# Designing a minibinder for a Mesorhizobium acetyltransferase

The target is an acetyltransferase from Mesorhizobium.

Target sequence: MIARIGHLYNIICRFYWSVRVRLQLRIRRVPLPKGFVVLGPLGLSARGRIRIGENVTIVNSSRFNRAGINHPTQLVAGQGATLTIGNNTGISGAAIFCSESISIGNNVLIGANCNIYDTDFHPVDFMRRREGMPCKTAPIVIEDDVWLGAGVTVLKGVMIGARTVIAAGSVVTSDIPPDCLAAGVPCKVIRFLAPTHVASIE

Starting binder sequence: MKIYSATLAPLGDEPPLWLRFVRDGDNFSVKLDSFPTHDVSKDGDKLRFRDQDGKAYVGEFDENDKIITLTSDGKTRKALESAVYR

Modelled complex:
């Protein structure tokens, strides 16, 4: 009986948030993607453009992901900014703050509690910060088949090349080439991965 | 602003190269294997730049605005992967 009640409750919760988030997308004029799966609440601010590809999954609560989601996913595109999320990409409790341009490719896995910021939020110079002056931004590109481990931070102006794995807890401050494992604060290449054709029995 | 990414095929024993090109109006920047380059210019379908050692490169674009080749020292690498982000 208890297992059946918990199962029914999860079904009702999934339906509720699925409907509510789709309404958020419509109100914010974000096109509703095909095959969109959303589990839990979504923080959405679309003063700029947000585009979500087909078959994207967004998990927004620790109820739906045991990897420990600390907060709902935040998708923020400021005035004039463009945030693009490619097809078949999965996102869990990530904060994505786009003030200029963030491009996330296809088949990307964004682990729990990642932070992806194309903006410094504030000027580095203290006097400019005291005066509320504009800060630096630079575009981010995360290419196809990248896997960001849990708690990865990606900073402004970074390109992460295709099929690269970024280890959990890393802070990516500079470009990372494709086909590697990278880790650390600041994130550095650890080693290159075997070519897909060598490992290609899928 | 346009951001280009291309993986260029190996040449003999030389490993593949990863090219990033950022075009922001008339401001051009290129990185090759994450290293900055110099003397970057674009003229029609050709992107020209020099690496830190002064070696000259010429990149070519297809009709879809994607980098398809990179030539240096008379030897040409074909792009194995190429993308443009707008």
């Amino acid at each position: 009986m208890i297992a059946r009640i918990g199962h029914l409750y999860n079904i009702i919760c999934r339906f509720y948030w699925s409907v509510r988030v789709r309404l958020q997308l419509r109100i914010r004029r974000v096109p509703l993607p095909k095959g969109f799966v959303v589990l839990g609440p979504l923080g959405l601010s679309a003063r700029g453009r947000i585009r979500i590809g087909e078959n994207v999954t967004i998990v927004n609560s620790s109820r739906f992901n045991r990897a420990g989601i600390n907060h709902p996913t935040q998708l923020v595109a400021g005035q004039g900014a463009t945030l693009t999320i490619g097809n078949n990409t999965g996102i869990s409790g990530a904060a994505i703050f786009c003030s200029e341009s963030i491009s996330i490719g296809n088949n990307v896995l964004i682990g729990a509690n990642c932070n992806i910021y194309d903006t410094d939020f504030h000027p580095v110079d203290f006097m400019r910060r005291r005066e509320g002056m504009p800060c630096k931004t630079a575009p981010i590109v995360i290419e196809d088949d990248v896997w960001l481990g849990a708690g990865v931070t990606v900073l402004k102006g970074v390109m992460i090349g295709a099929r690269t794995v970024i280890a959990a807890g890393s802070v990516v401050t500079s470009d990372i080439p494709p086909d590697c494992l990278a880790a650390g604060v600041p994130c550095k290449v650890i080693r290159f991965l075997a070519p897909t054709h060598v490992a290609s029995i899928e | 602003m346009k951001i280009y990414s291309a993986t260029l095929a190996p040449l003999g024993d030389e490993p593949p190269l990863w090219l990033r090109f950022v075009r922001d109006g008339d401001n051009f920047s290129v990185k090759l294997d994450s290293f900055p380059t110099h003397d970057v210019s674009k003229d029609g379908d050709k992107l020209r730049f020099r690496d830190q050692d002064g070696k000259a490169y010429v990149g070519e674009f297809d009709e879809n605005d994607k980098i398809i080749t990179l030539t240096s020292d008379g030897k040409t690498r074909k792009a194995l992967e190429s993308a443009v982000y707008r």

All structures here are computed, so every effect on binding is a prediction rather than a measurement.

## The binder's strands and the region around target R163

Problem: Does the binder's F49E variant represent an improvement in predicted binding?

Solution: No, a regression. Binder F49, on strand 5, has no lasting target contact, yet the variant cannot be placed reliably. A charge replacing an aromatic ring may disturb the fold. The starting design remains the baseline.

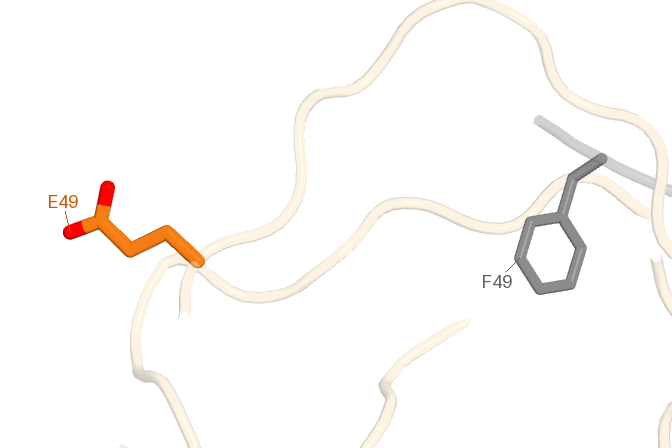
F49E overlaid on the earlier pose, with the old side chain gray, the new one orange, and no target residue (otherwise blue) near enough to draw. Dashes in these pictures mark polar contacts in a single prediction; the discussion ignores those that don't recur across predictions.

Problem: With E81M, is predicted binding tightened or loosened?

Solution: Loosened greatly, by the look of it. Binder E81, on strand 9, forms a salt bridge with target R163. Neutral methionine cannot, which probably explains why no dependable binding arrangement emerges.

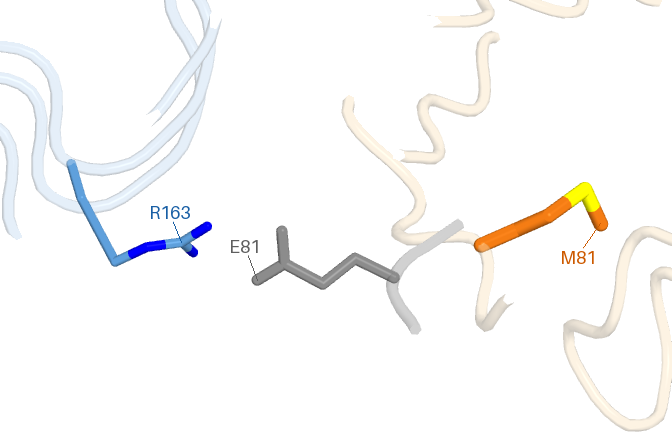
E81M beside target R163.

Problem: Does P16R strengthen predicted binding?

Solution: Yes, greatly, and this variant becomes the baseline. The binder's loop proline has no stable contact, whereas arginine rests against target D179 and forms a salt bridge. That apparently outweighs the like charge of nearby target R163. Binder W18 also gains contact with target G161, while binder R20 loses its hydrogen bond to target G157 and its packing against D175.

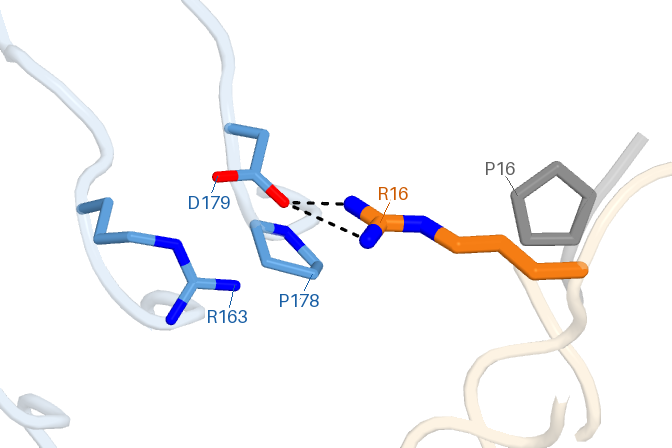
P16R with target R163, P178 and D179.

## Around target M159 and the D175–D179 loop

Problem: Is the W18R variant expected to improve binding?

Solution: No, it is a large regression. Binder W18, on strand 2, lies across target M159, G161 and D175 through P178. With arginine, the binder's placement becomes uncertain, suggesting that this largely nonpolar patch needs a broad hydrophobic partner.

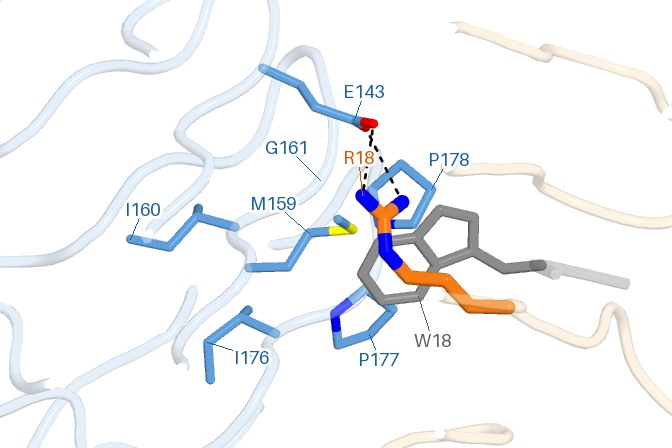
W18R with target residues including M159, I176, P177 and P178.

Problem: With R16Y+L80T, does modelled binding tighten or loosen?

Solution: It loosens considerably. Binder Y16 offers target D179 a hydrogen bond in place of a salt bridge, and T80 loses leucine's faint contact with target I201. The lost charge pair is a plausible cause, but neither substitution is tested alone.

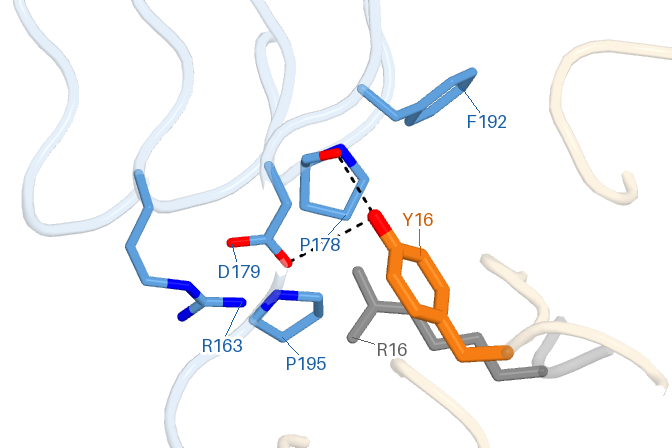
R16Y with target residues including R163, P178 and D179.

Problem: Does R20A+E81Q strengthen computed binding?

Solution: No, it gets weaker. Binder A20 still touches target M159 but loses the salt bridge to D175, while binder Q81 only grazes target A162 and R163. Either missing charge pair could matter.

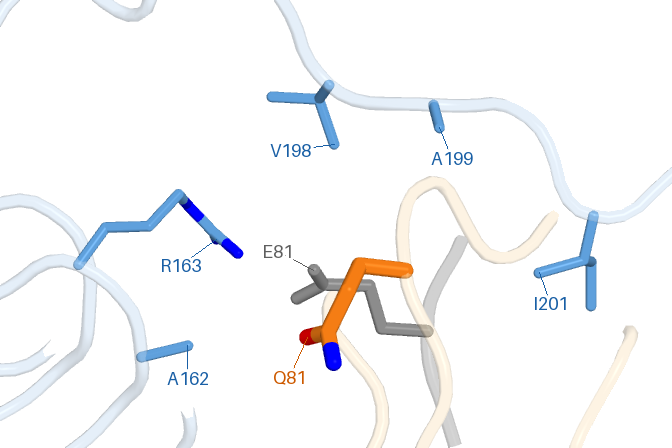
E81Q with target residues including A162 and R163.

## The binder's framework and the loops near the target

Problem: Does the I68T variant represent a predicted improvement?

Solution: No, a large regression. Neither side chain at this strand 7 position holds a target contact, so the contacts do not explain it. Threonine may weaken the binder's internal packing.

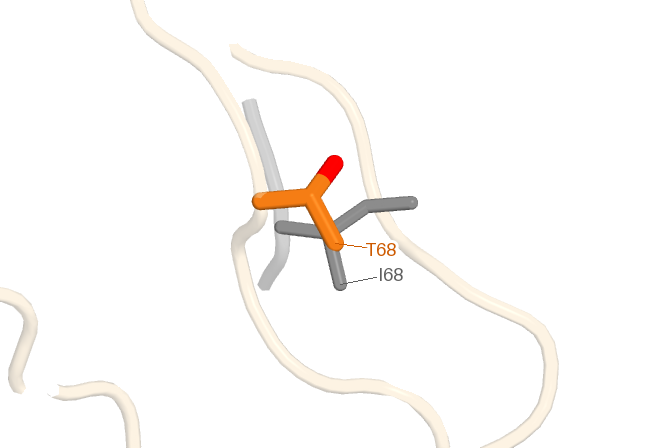
I68T, with no target residue close enough to show.

Problem: With R16K+L80F, is binding expected to tighten or loosen?

Solution: To loosen sharply. In the baseline, binder R16 pairs with target D179 and binder L80 brushes target I201; the variant has no trustworthy placement. Lysine's shorter reach or phenylalanine's bulk could be responsible.

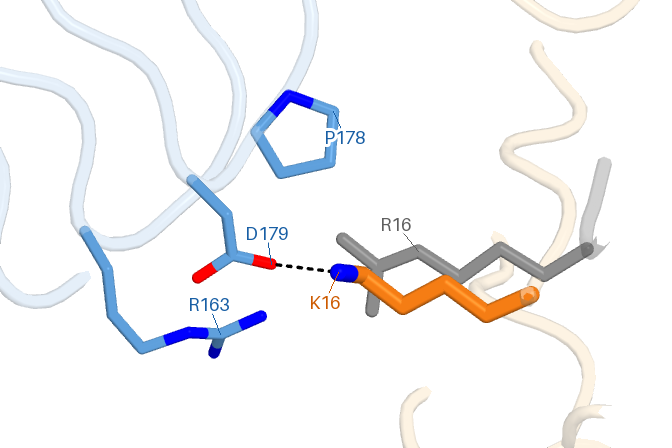
R16K near target R163, P178 and D179.

Problem: Does R20K+S34V strengthen modelled binding?

Solution: Yes, and both substitutions join the baseline. Binder K20 keeps arginine's contact with target M159 and salt bridge to D175, adding packing on D175 and a hydrogen bond to the G157 backbone. Binder V34 meets target D175, where serine had no lasting contact. The fit seems snugger, though the credit cannot be divided.

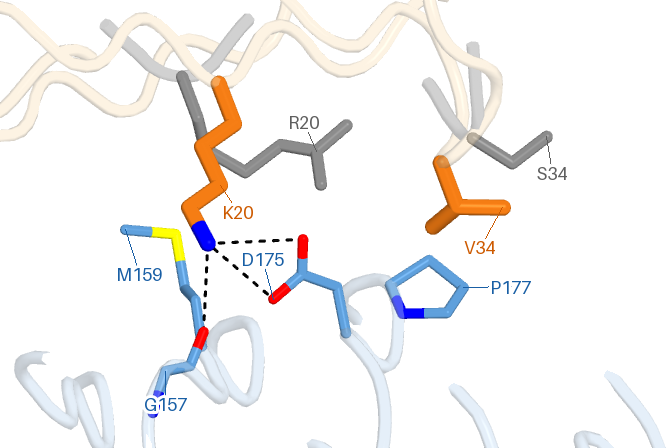
R20K+S34V with target G157, M159, D175 and P177.

Problem: Is the K42V variant an improvement in computed binding?

Solution: No; it is neither clearly better nor worse, and the baseline stands. Neither lysine nor valine engages the target from this strand 4 position.

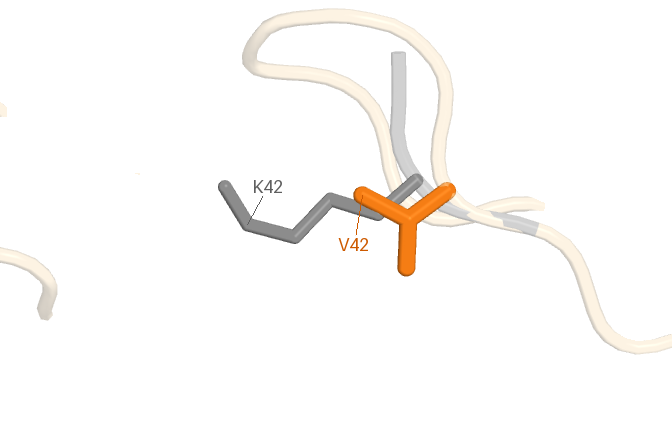
K42V, with no target residue within drawing range.

Problem: With K20A+E81P, is predicted binding tightened or loosened?

Solution: Loosened severely, it appears, and no reliable complex emerges. The substitutions remove charges that pair with target D175 and R163, and proline may also distort the binder's strand 9.

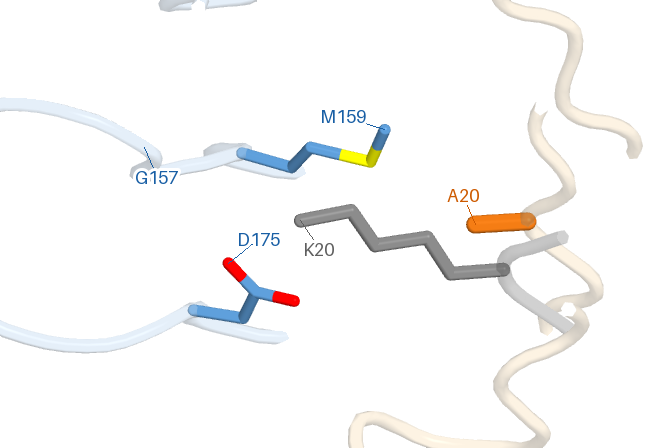
K20A with target G157, M159 and D175.

Problem: Does F35K+K42V strengthen predicted binding?

Solution: Yes, and the pair is carried forward. Neither position holds a target contact before or after, but binder P10 now settles against target H197, V198 and A199. Since K42V alone changes little, F35K seems to contribute, perhaps indirectly and perhaps only alongside valine.

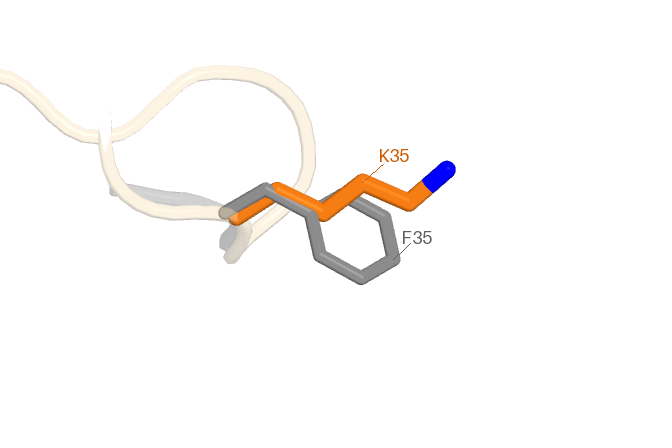
F35K, with no target residue near enough to appear.

## Binder strand 9 and its partners

Problem: Does the Y85K variant improve modelled binding?

Solution: No, it is a regression. Binder Y85 lies against target V141, E143 and M159 and hydrogen-bonds to E143. Lysine keeps only the V141 contact, suggesting that a positive charge near E143 cannot replace the ring and hydroxyl.

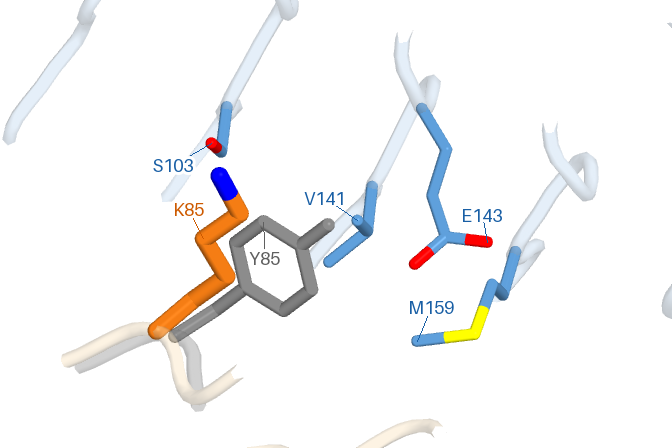
Y85K with target S103, V141, E143 and M159.

Problem: With A83K, is computed binding tightened or loosened?

Solution: Seemingly neither, so alanine stays. Binder A83 skims target E143, while lysine forms a salt bridge with target D144. The cost of shedding water and immobilizing lysine may cancel the attraction.

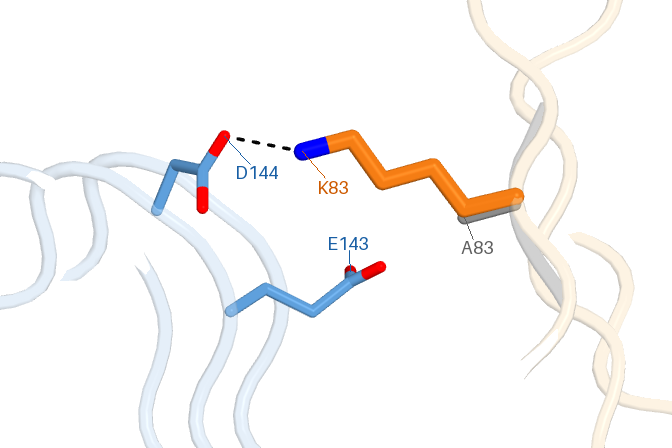
A83K beside target E143 and D144.

Problem: Is L80I expected to strengthen binding?

Solution: No, it stays about the same, and leucine is retained. In this baseline, binder L80 rests on target A199 and I201. Isoleucine gives up those contacts, so they may matter little, or a new hydrogen bond from the binder's R86 backbone to target S101 may compensate.

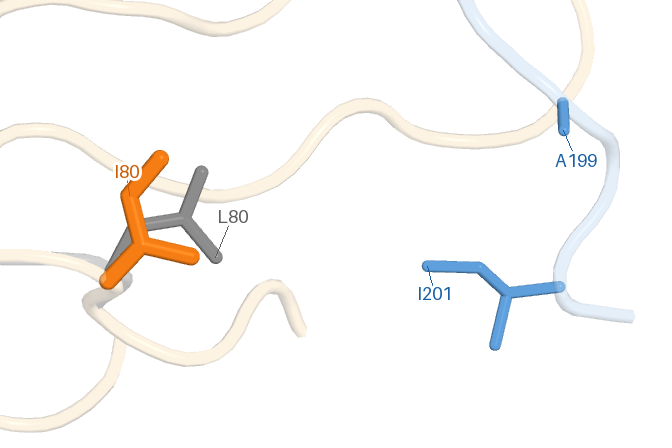
L80I with target A199 and I201.

Problem: Does the I3W+Y85H variant represent an improvement in predicted binding?

Solution: No, a large regression. Binder W3 keeps isoleucine's contacts with target P139 and V141 and adds G157 and M159. Binder H85 still hydrogen-bonds to target E143 but no longer packs against it or M159. Binder K20 also loses its hydrogen bond to target G157. Crowding by tryptophan or histidine's smaller ring could be at fault.

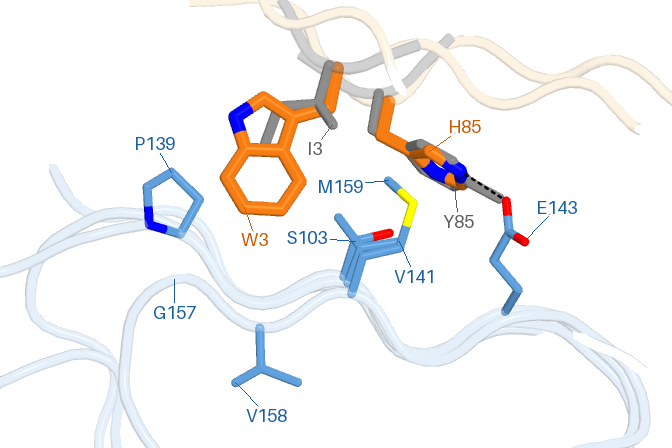
I3W+Y85H with target residues including P139, V141, E143, G157 and M159.

Problem: With W18T+E81Y, is modelled binding tightened or loosened?

Solution: Much loosened, by the look of it, with no convincing placement. Threonine probably cannot cover tryptophan's patch around target M159 and P177, and tyrosine lacks the charge to pair with target R163. Their separate effects are unresolved.

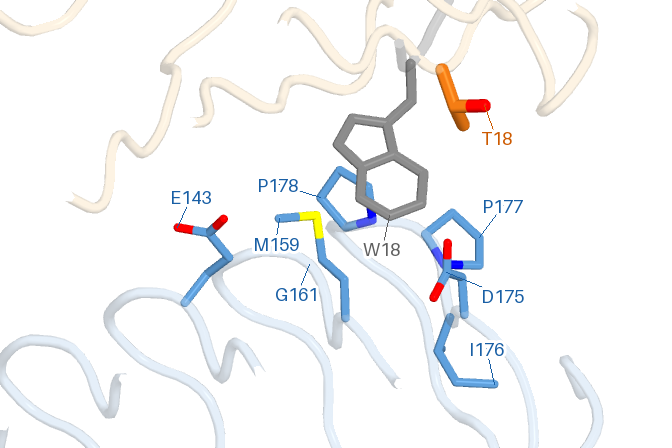
W18T with target residues including M159, I176, P177 and P178.

## The whole interface

The best design overall carries P16R+R20K+S34V+F35K+K42V. It is predicted to bind far better than the start, with a confidently modelled interface.

Final binder sequence: MKIYSATLAPLGDEPRLWLKFVRDGDNFSVKLDVKPTHDVSVDGDKLRFRDQDGKAYVGEFDENDKIITLTSDGKTRKALESAVYR

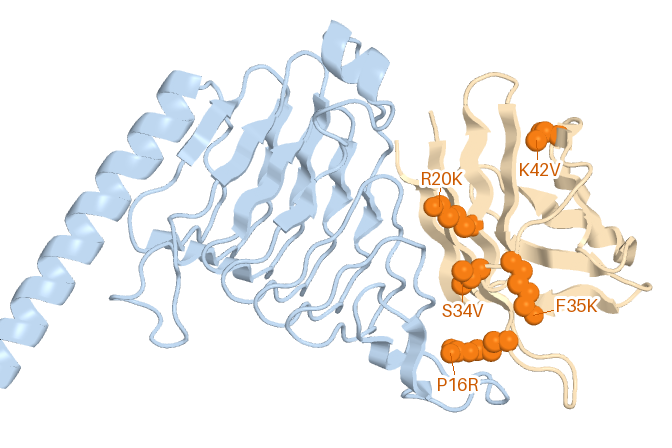
The final complex, with the target pale blue, the binder pale orange, and side chains that differ from the start as orange spheres.

The predictions favor aromatic packing surrounded by matched charges. Binder W18 covers target M159 and D175 through P178, while binder Y85 supplies a ring and a hydrogen bond around target V141 and E143. Around them, the binder does best with arginine at 16 for target D179, glutamate at 81 for target R163, and lysine at 20 together with valine at 34 for target D175.

Away from the interface, the predictions favor K35 with V42 in the binder, and keeping its F49 and I68 hydrophobic. They argue against replacing the two aromatic anchors with charged residues or removing the established salt bridges. Extra contacts alone, such as a salt bridge from binder position 83, need not improve predicted binding.